# Shaping a minibinder against a bacterial phosphoesterase

A lone tryptophan stands out at the binding site of this phosphoesterase from an unclassified bacterium. It shares a largely helical surface with a phenylalanine, several leucines and scattered charges. The binder was a helical miniprotein of 79 residues.

Target sequence: MNDSLEQQPFIELPAPCCRIGVLSDTHRRLPEAVFSLFADVQHIIHAGDIGDWDIVLSLQTLAPVTAVYGNCDDYRVRRHCPLQQTLRVNGLTVQVTHISQEAPEEAPESLQKIQIYGHSHVASIQHFGSTLFINPGSISRPRQDQRPSVALLQVDGEQPPRAEILSLR

Starting binder: QYYPPGMSPSERLRRRLERLYERSNGGPRPRVELAMAVHRELRAIFRRNRDDDGRDFDDPDDFSDDELEALLDIIEEFQ

In silico complex, binder last:
Amino acid sequence: MNDSLEQQPFIELPAPCCRIGVLSDTHRRLPEAVFSLFADVQHIIHAGDIGDWDIVLSLQTLAPVTAVYGNCDDYRVRRHCPLQQTLRVNGLTVQVTHISQEAPEEAPESLQKIQIYGHSHVASIQHFGSTLFINPGSISRPRQDQRPSVALLQVDGEQPPRAEILSLR
Amino acid sequence: QYYPPGMSPSERLRRRLERLYERSNGGPRPRVELAMAVHRELRAIFRRNRDDDGRDFDDPDDFSDDELEALLDIIEEFQ
């Protein structure tokens, strides 16, 4: 009977929060193009390896930011954000952790959660079981010849959530 | 330096930002220009403090009064 205690506290986003900007692995640099890419978002999620907290402060002028720290973050970042965070968005659970270690879930009739992560610097959107996995890649330090990228996540409550990768040139 | 509860430099900045989120008068375009202006000022603050005293400065509660007021003035100008 103690399993539910490990998922509190969570952040509930006010409805209707439909558009979420997702980025990760900025590693002390925030290309200014991000501000245009996230111009219409209502919330921003940073999935770790932030580098400098001023990146989060800068993003906060566009929208509220939920951030987690990554493996390369030191105390200057870690004192401001947790290792993982859970949000509720229009009835869906959104979990954020820099390195994803979640096991597969049963596959119910509908999607039950979204898992946002980072670390690899490789953008990916994958469905597995009842979970939508989103890695936005890195906007500042992409790997394996990928372009710099972020993600947009749309959760409107009546349609299935949608995610897309936005790449810079 | 002492601040009333809820009125630390970090809380002053957070409250100002929350008011931006609640307004419709800014729209995405002015908010993008504001974000870029704030980002450039924050990078300047962090660079000055890192270079001068050898610490990585990343907490608004460590801003000088002048630094905090400059940021708040930028935010106010775009309102």

Nothing here was measured: the structures were predicted, and every effect on binding was judged from how the modelled interface scored.

The binder's second helix initially made most of the contacts. Its V32, A35, M36 and H39 surrounded target F35, while its R40 and R43 met acidic residues. The starting binder served as the first working design. Mutations always refer to the binder.

## 1. A35L/R50M/D58Y

A35L/R50M/D58Y underperformed badly in silico. Binder A35 had rested against target F35 and L62, while R50 and D58 had formed salt bridges with target D52 and R79. The mutant could not be placed reliably. Crowding by leucine and lost charge pairs were both plausible causes.

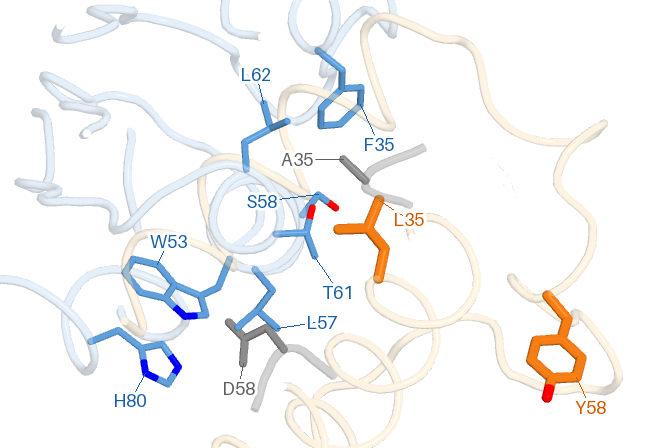
D58Y and A35L overlaid on the earlier pose near target F35, W53 and L62, with old side chains gray, new ones orange and target residues blue. These views use one predicted model apiece and draw its polar contacts as dashes; a bond that most other predictions lack is treated as absent in the text.

## 2. M36Y/H39F

M36Y/H39F was predicted to impair binding severely. Binder M36 had touched target E32 and F35, and H39 had lain against target L30 and F35 while hydrogen bonding to S58. No convincing complex emerged. Phenylalanine cannot supply that hydrogen bond, and two larger rings may have crowded the patch.

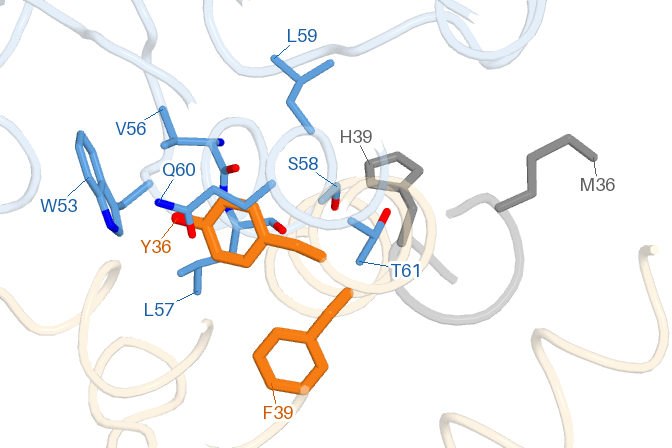
H39F and M36Y superimposed on the earlier pose, with target W53, L57, S58 and T61.

## 3. P28E/V32L

With P28E/V32L, computed binding fell sharply. Binder P28 had sat against target A39 and D40, and V32 against target F35, S36 and A39. The mutant's position was uncertain. Glutamate might have been repelled by target D40, or leucine might have been too long for valine's space.

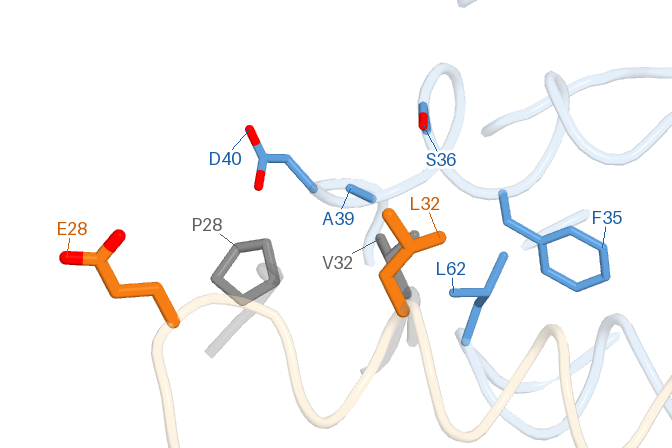
V32L and P28E beside target F35, S36, A39 and D40.

## 4. R29A/E41Q/Q79M

R29A/E41Q/Q79M left computed binding essentially unchanged. None of these positions touched the target consistently before or after, which probably explained the indifference. The mutations were not kept.

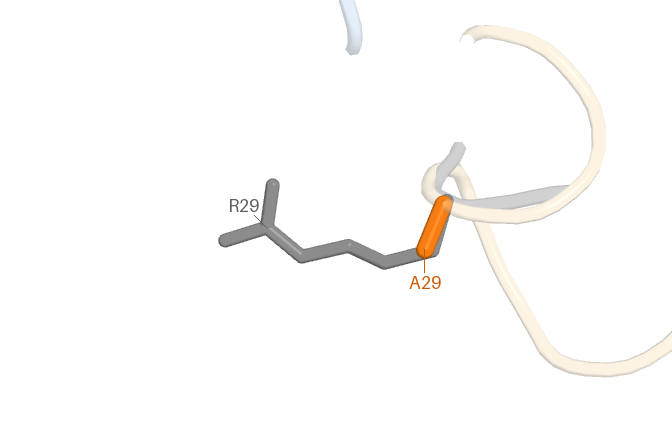
R29A, with no target residue near enough to draw.

## 5. Y21L/R31F

Y21L/R31F underperformed by a wide margin in silico. Binder Y21 had hydrogen bonded to the target backbone at Q60 and A63, and R31 to the backbone at L62. Neither replacement side chain can make such bonds, which may be why the mutant found no dependable pose.

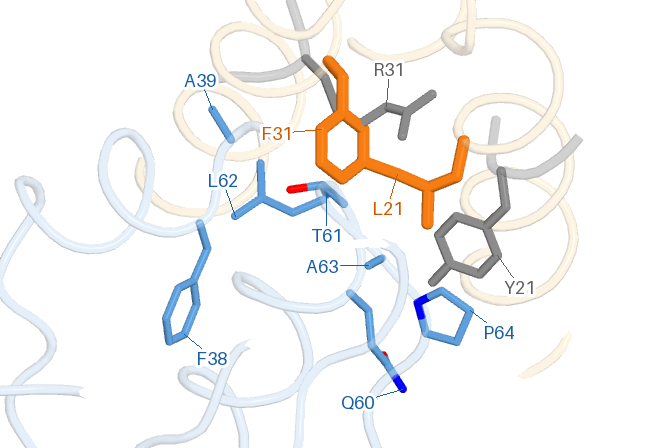
Y21L and R31F overlaid on the earlier pose near target Q60, L62, A63 and P64.

## 6. Y21R/H39Y

For Y21R/H39Y, computed binding went down. Arginine at binder position 21 kept none of the tyrosine's contacts. The binder shifted, and its Y39 stayed against target L30 and F35 but traded the hydrogen bond with S58 for one to the L30 backbone. Either loss could have contributed.

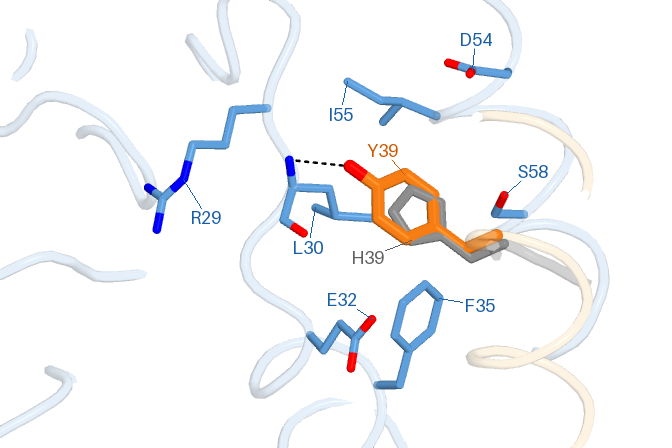
H39Y among target L30, E32, F35 and S58.

## 7. P4D/L68N

P4D/L68N outperformed the starting binder in silico and became the working design. Position 4 stayed away from the target. In the third helix, L68 had made no lasting contact, whereas N68 hydrogen bonded to target W53 and leaned on H80. An amide oxygen suits the NH of a tryptophan ring, making L68N the likelier contributor, though it was not tested alone.

The pose also moved. Binder H39 gained a hydrogen bond to the target L30 backbone, and binder L34 and A35 reached target T61. Binder L17 let go of target Q60 and T61, and Y21 lost its bond to Q60.

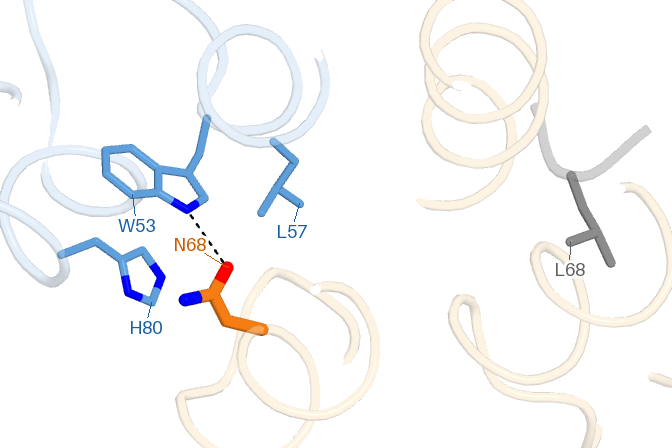
L68N near target W53, L57 and H80, with the old binder laid onto the new pose.

## 8. R31K/M36A/D62P

R31K/M36A/D62P was predicted to impair binding relative to the new working design. Binder R31 had bonded to the target backbone at A39 and L62, but lysine kept only the L62 bond. Binder A36 only grazed target E32 and F35. Proline removed a faint contact with target R76, and neighboring binder F63 came off target W53, suggesting a rearranged loop.

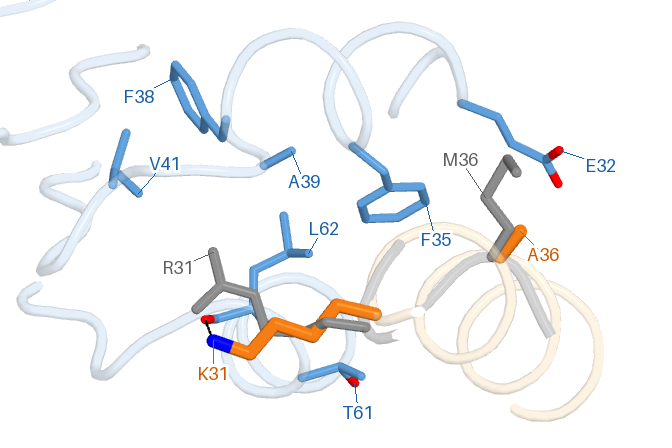
R31K and M36A with target E32, F35, A39 and L62.

## 9. R31K/R50A/L72W

Computed binding dropped with R31K/R50A/L72W. This time binder K31 kept the hydrogen bond to target A39 and lost the one to L62, hinting that arginine's broad head spanned the gap better. R50A removed a close approach to target R28, also positive, without rescuing the mutant. Binder W72 met target L57 and Q60 as leucine had, but I75 lost target L57.

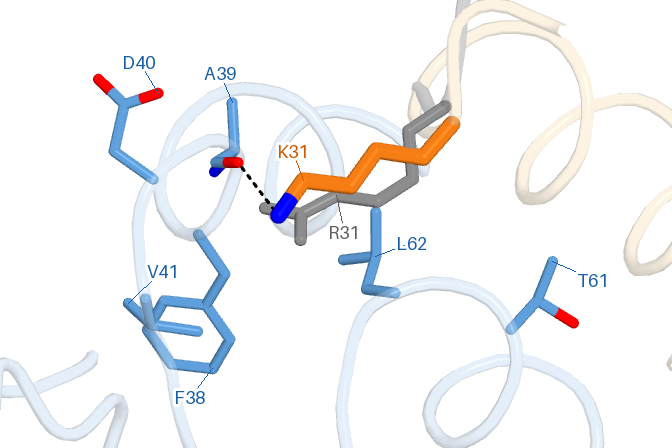
R31K near target A39, D40, T61 and L62.

## 10. R43N/F63Y/N68R

R43N/F63Y/N68R was predicted to weaken binding greatly. Binder R43 had paired with target D52 and D54 and bonded to the R28 backbone, whereas the short, neutral asparagine merely brushed D54. Binder F63 had covered target W53, D54 and L57. In the shifted pose, neither Y63 nor R68 held any contact, so the acidic patch and the tryptophan were given up together.

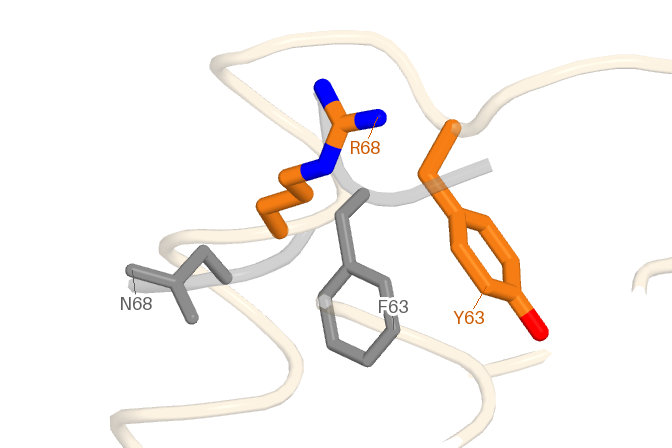
F63Y and N68R, with the old binder laid onto the new pose and no target residue in range.

## 11. V38N/R40K/F63K

With V38N/R40K/F63K, computed binding collapsed. Binder V38 had rested on target T61, and R40 had formed a salt bridge with target E32. No trustworthy pose remained. R40K preserved the charge, so the polar replacements at 38 and 63 seemed more suspect, but none was isolated.

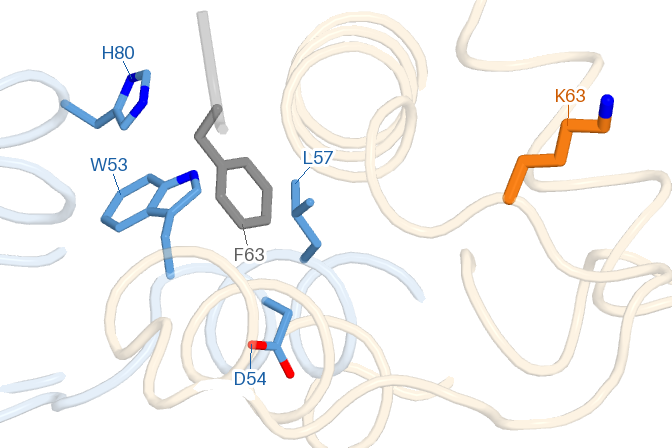
F63K superimposed on the earlier pose near target W53, D54, L57 and H80.

## 12. D58Y/L72M

D58Y/L72M underperformed in silico. Binder D58 had no stable partner in the working design, and tyrosine added packing against target Y75 and R76. However, binder M72 kept only target L57, losing Q60, and binder R43 and F63 no longer packed against target D54. The new aromatic contacts apparently did not compensate.

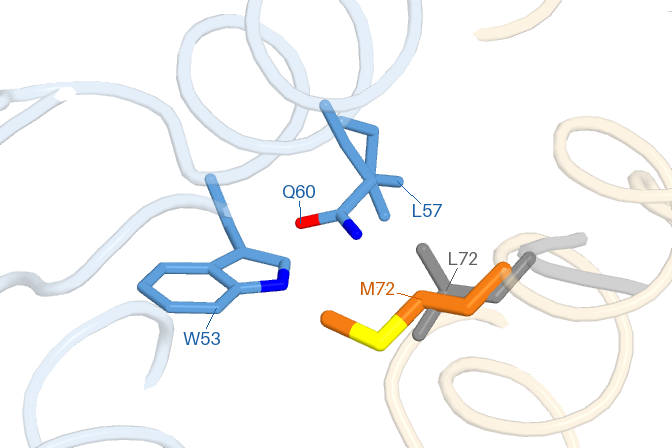
L72M beside target W53, L57 and Q60.

## 13. V32L/R40Q

V32L/R40Q lowered computed binding steeply. Binder L32 retained target F35 but lost A39, and glutamine reduced the salt bridge with target E32 to a glancing contact. Binder L34 and A35 also left target T61. Both V32L mutants had fared very poorly, suggesting a tight space, although each carried another mutation.

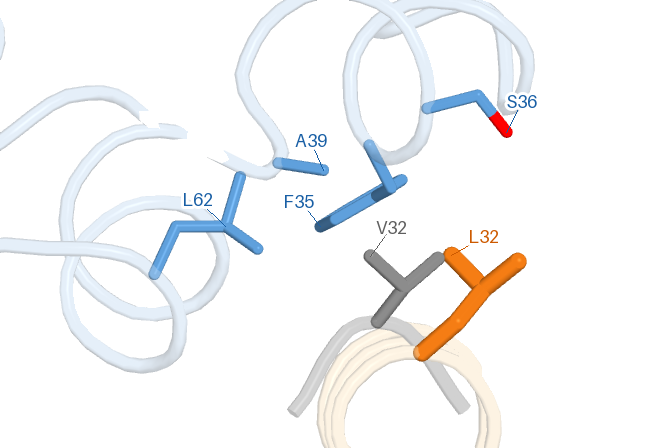
V32L with target F35, S36, A39 and L62.

## 14. R43V/R50Y/L71F

R43V/R50Y/L71F was predicted to reduce binding. Valine gave up arginine's salt bridges to target D52 and D54 and its backbone hydrogen bond. Binder Y50 replaced a like-charge encounter with packing on target R28, and F71 met target L57 as leucine had. The missing arginine at 43 was the most plausible cost.

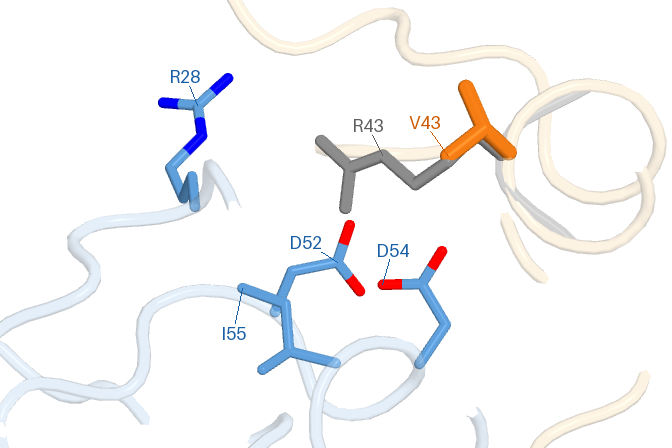
R43V facing target R28, D52, D54 and I55.

## 15. R31I/R43G/D65L

R31I/R43G/D65L fell far behind the working design in silico. It removed two arginines that had hydrogen bonded to the target backbone, along with an aspartate that had only skimmed target R79 and H80. The complex could not be modelled with confidence. Glycine may also have loosened the second helix.

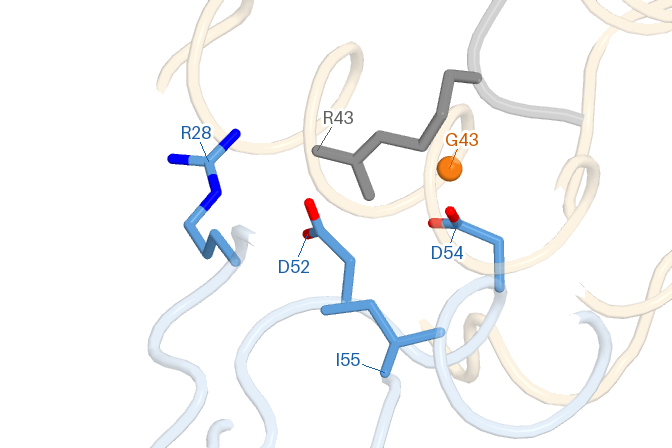
R43G overlaid on the earlier pose near target R28, D52 and D54.

## 16. M36A/E76Q/Q79M

M36A/E76Q/Q79M was predicted to improve binding and became the working design. Binder A36 made only faint contact with target E32 and F35, and position 76 still had no regular partner. Binder M79 packed on target T61, replacing glutamine's backbone hydrogen bonds to Q60 and T61. Binder V32 gained target S36 and L42 gained S58, while L34 and A35 lost T61.

The contacts did not clearly explain the gain. M36A had appeared in a losing mutant and Q79M in a neutral one, so no single mutation could be credited.

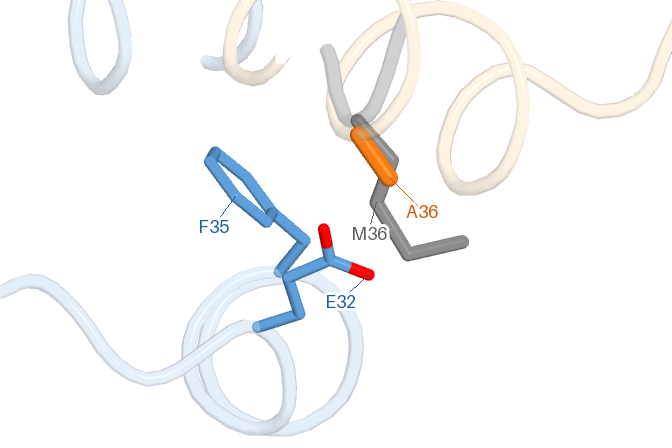
M36A beside target E32 and F35.

## The resulting design

The best design carried P4D/M36A/L68N/E76Q/Q79M. It far outperformed the starting binder in silico, with a confidently modelled interface.

Final binder: QYYDPGMSPSERLRRRLERLYERSNGGPRPRVELAAAVHRELRAIFRRNRDDDGRDFDDPDDFSDDENEALLDIIQEFM

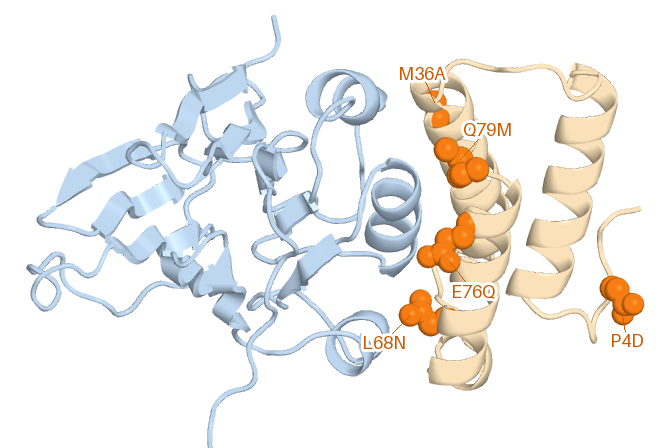
The final complex, with the target pale blue, the binder pale orange and side chains differing from the start as orange spheres.

## What the predictions favored

Because mutations always came in groups, these preferences are inferences.

Around target F35, the predictions favored compact binder side chains: V32, A35 and, in the best design, A36. Binder H39 combined packing there with hydrogen bonds to target S58 and the L30 backbone. Target L57, Q60 and T61 were covered by aliphatic residues, namely binder V38, L42, L71, L72, I75 and M79.

Arginines supplied the main polar anchors. Binder R43 paired with target D52 and D54, R40 with target E32, and R31 with the target backbone, finally at T61. At the tryptophan end, the predictions favored a small amide, binder N68, against target W53. Nearby, binder F63 ended up on target R76, which also paired with binder D56 and D58.

The changes to avoid were added bulk around target F35, replacement of those arginines (even by lysine), and swaps of binder H39, F63 or L72. Removing the like-charge contact at binder R50 never produced a better mutant either.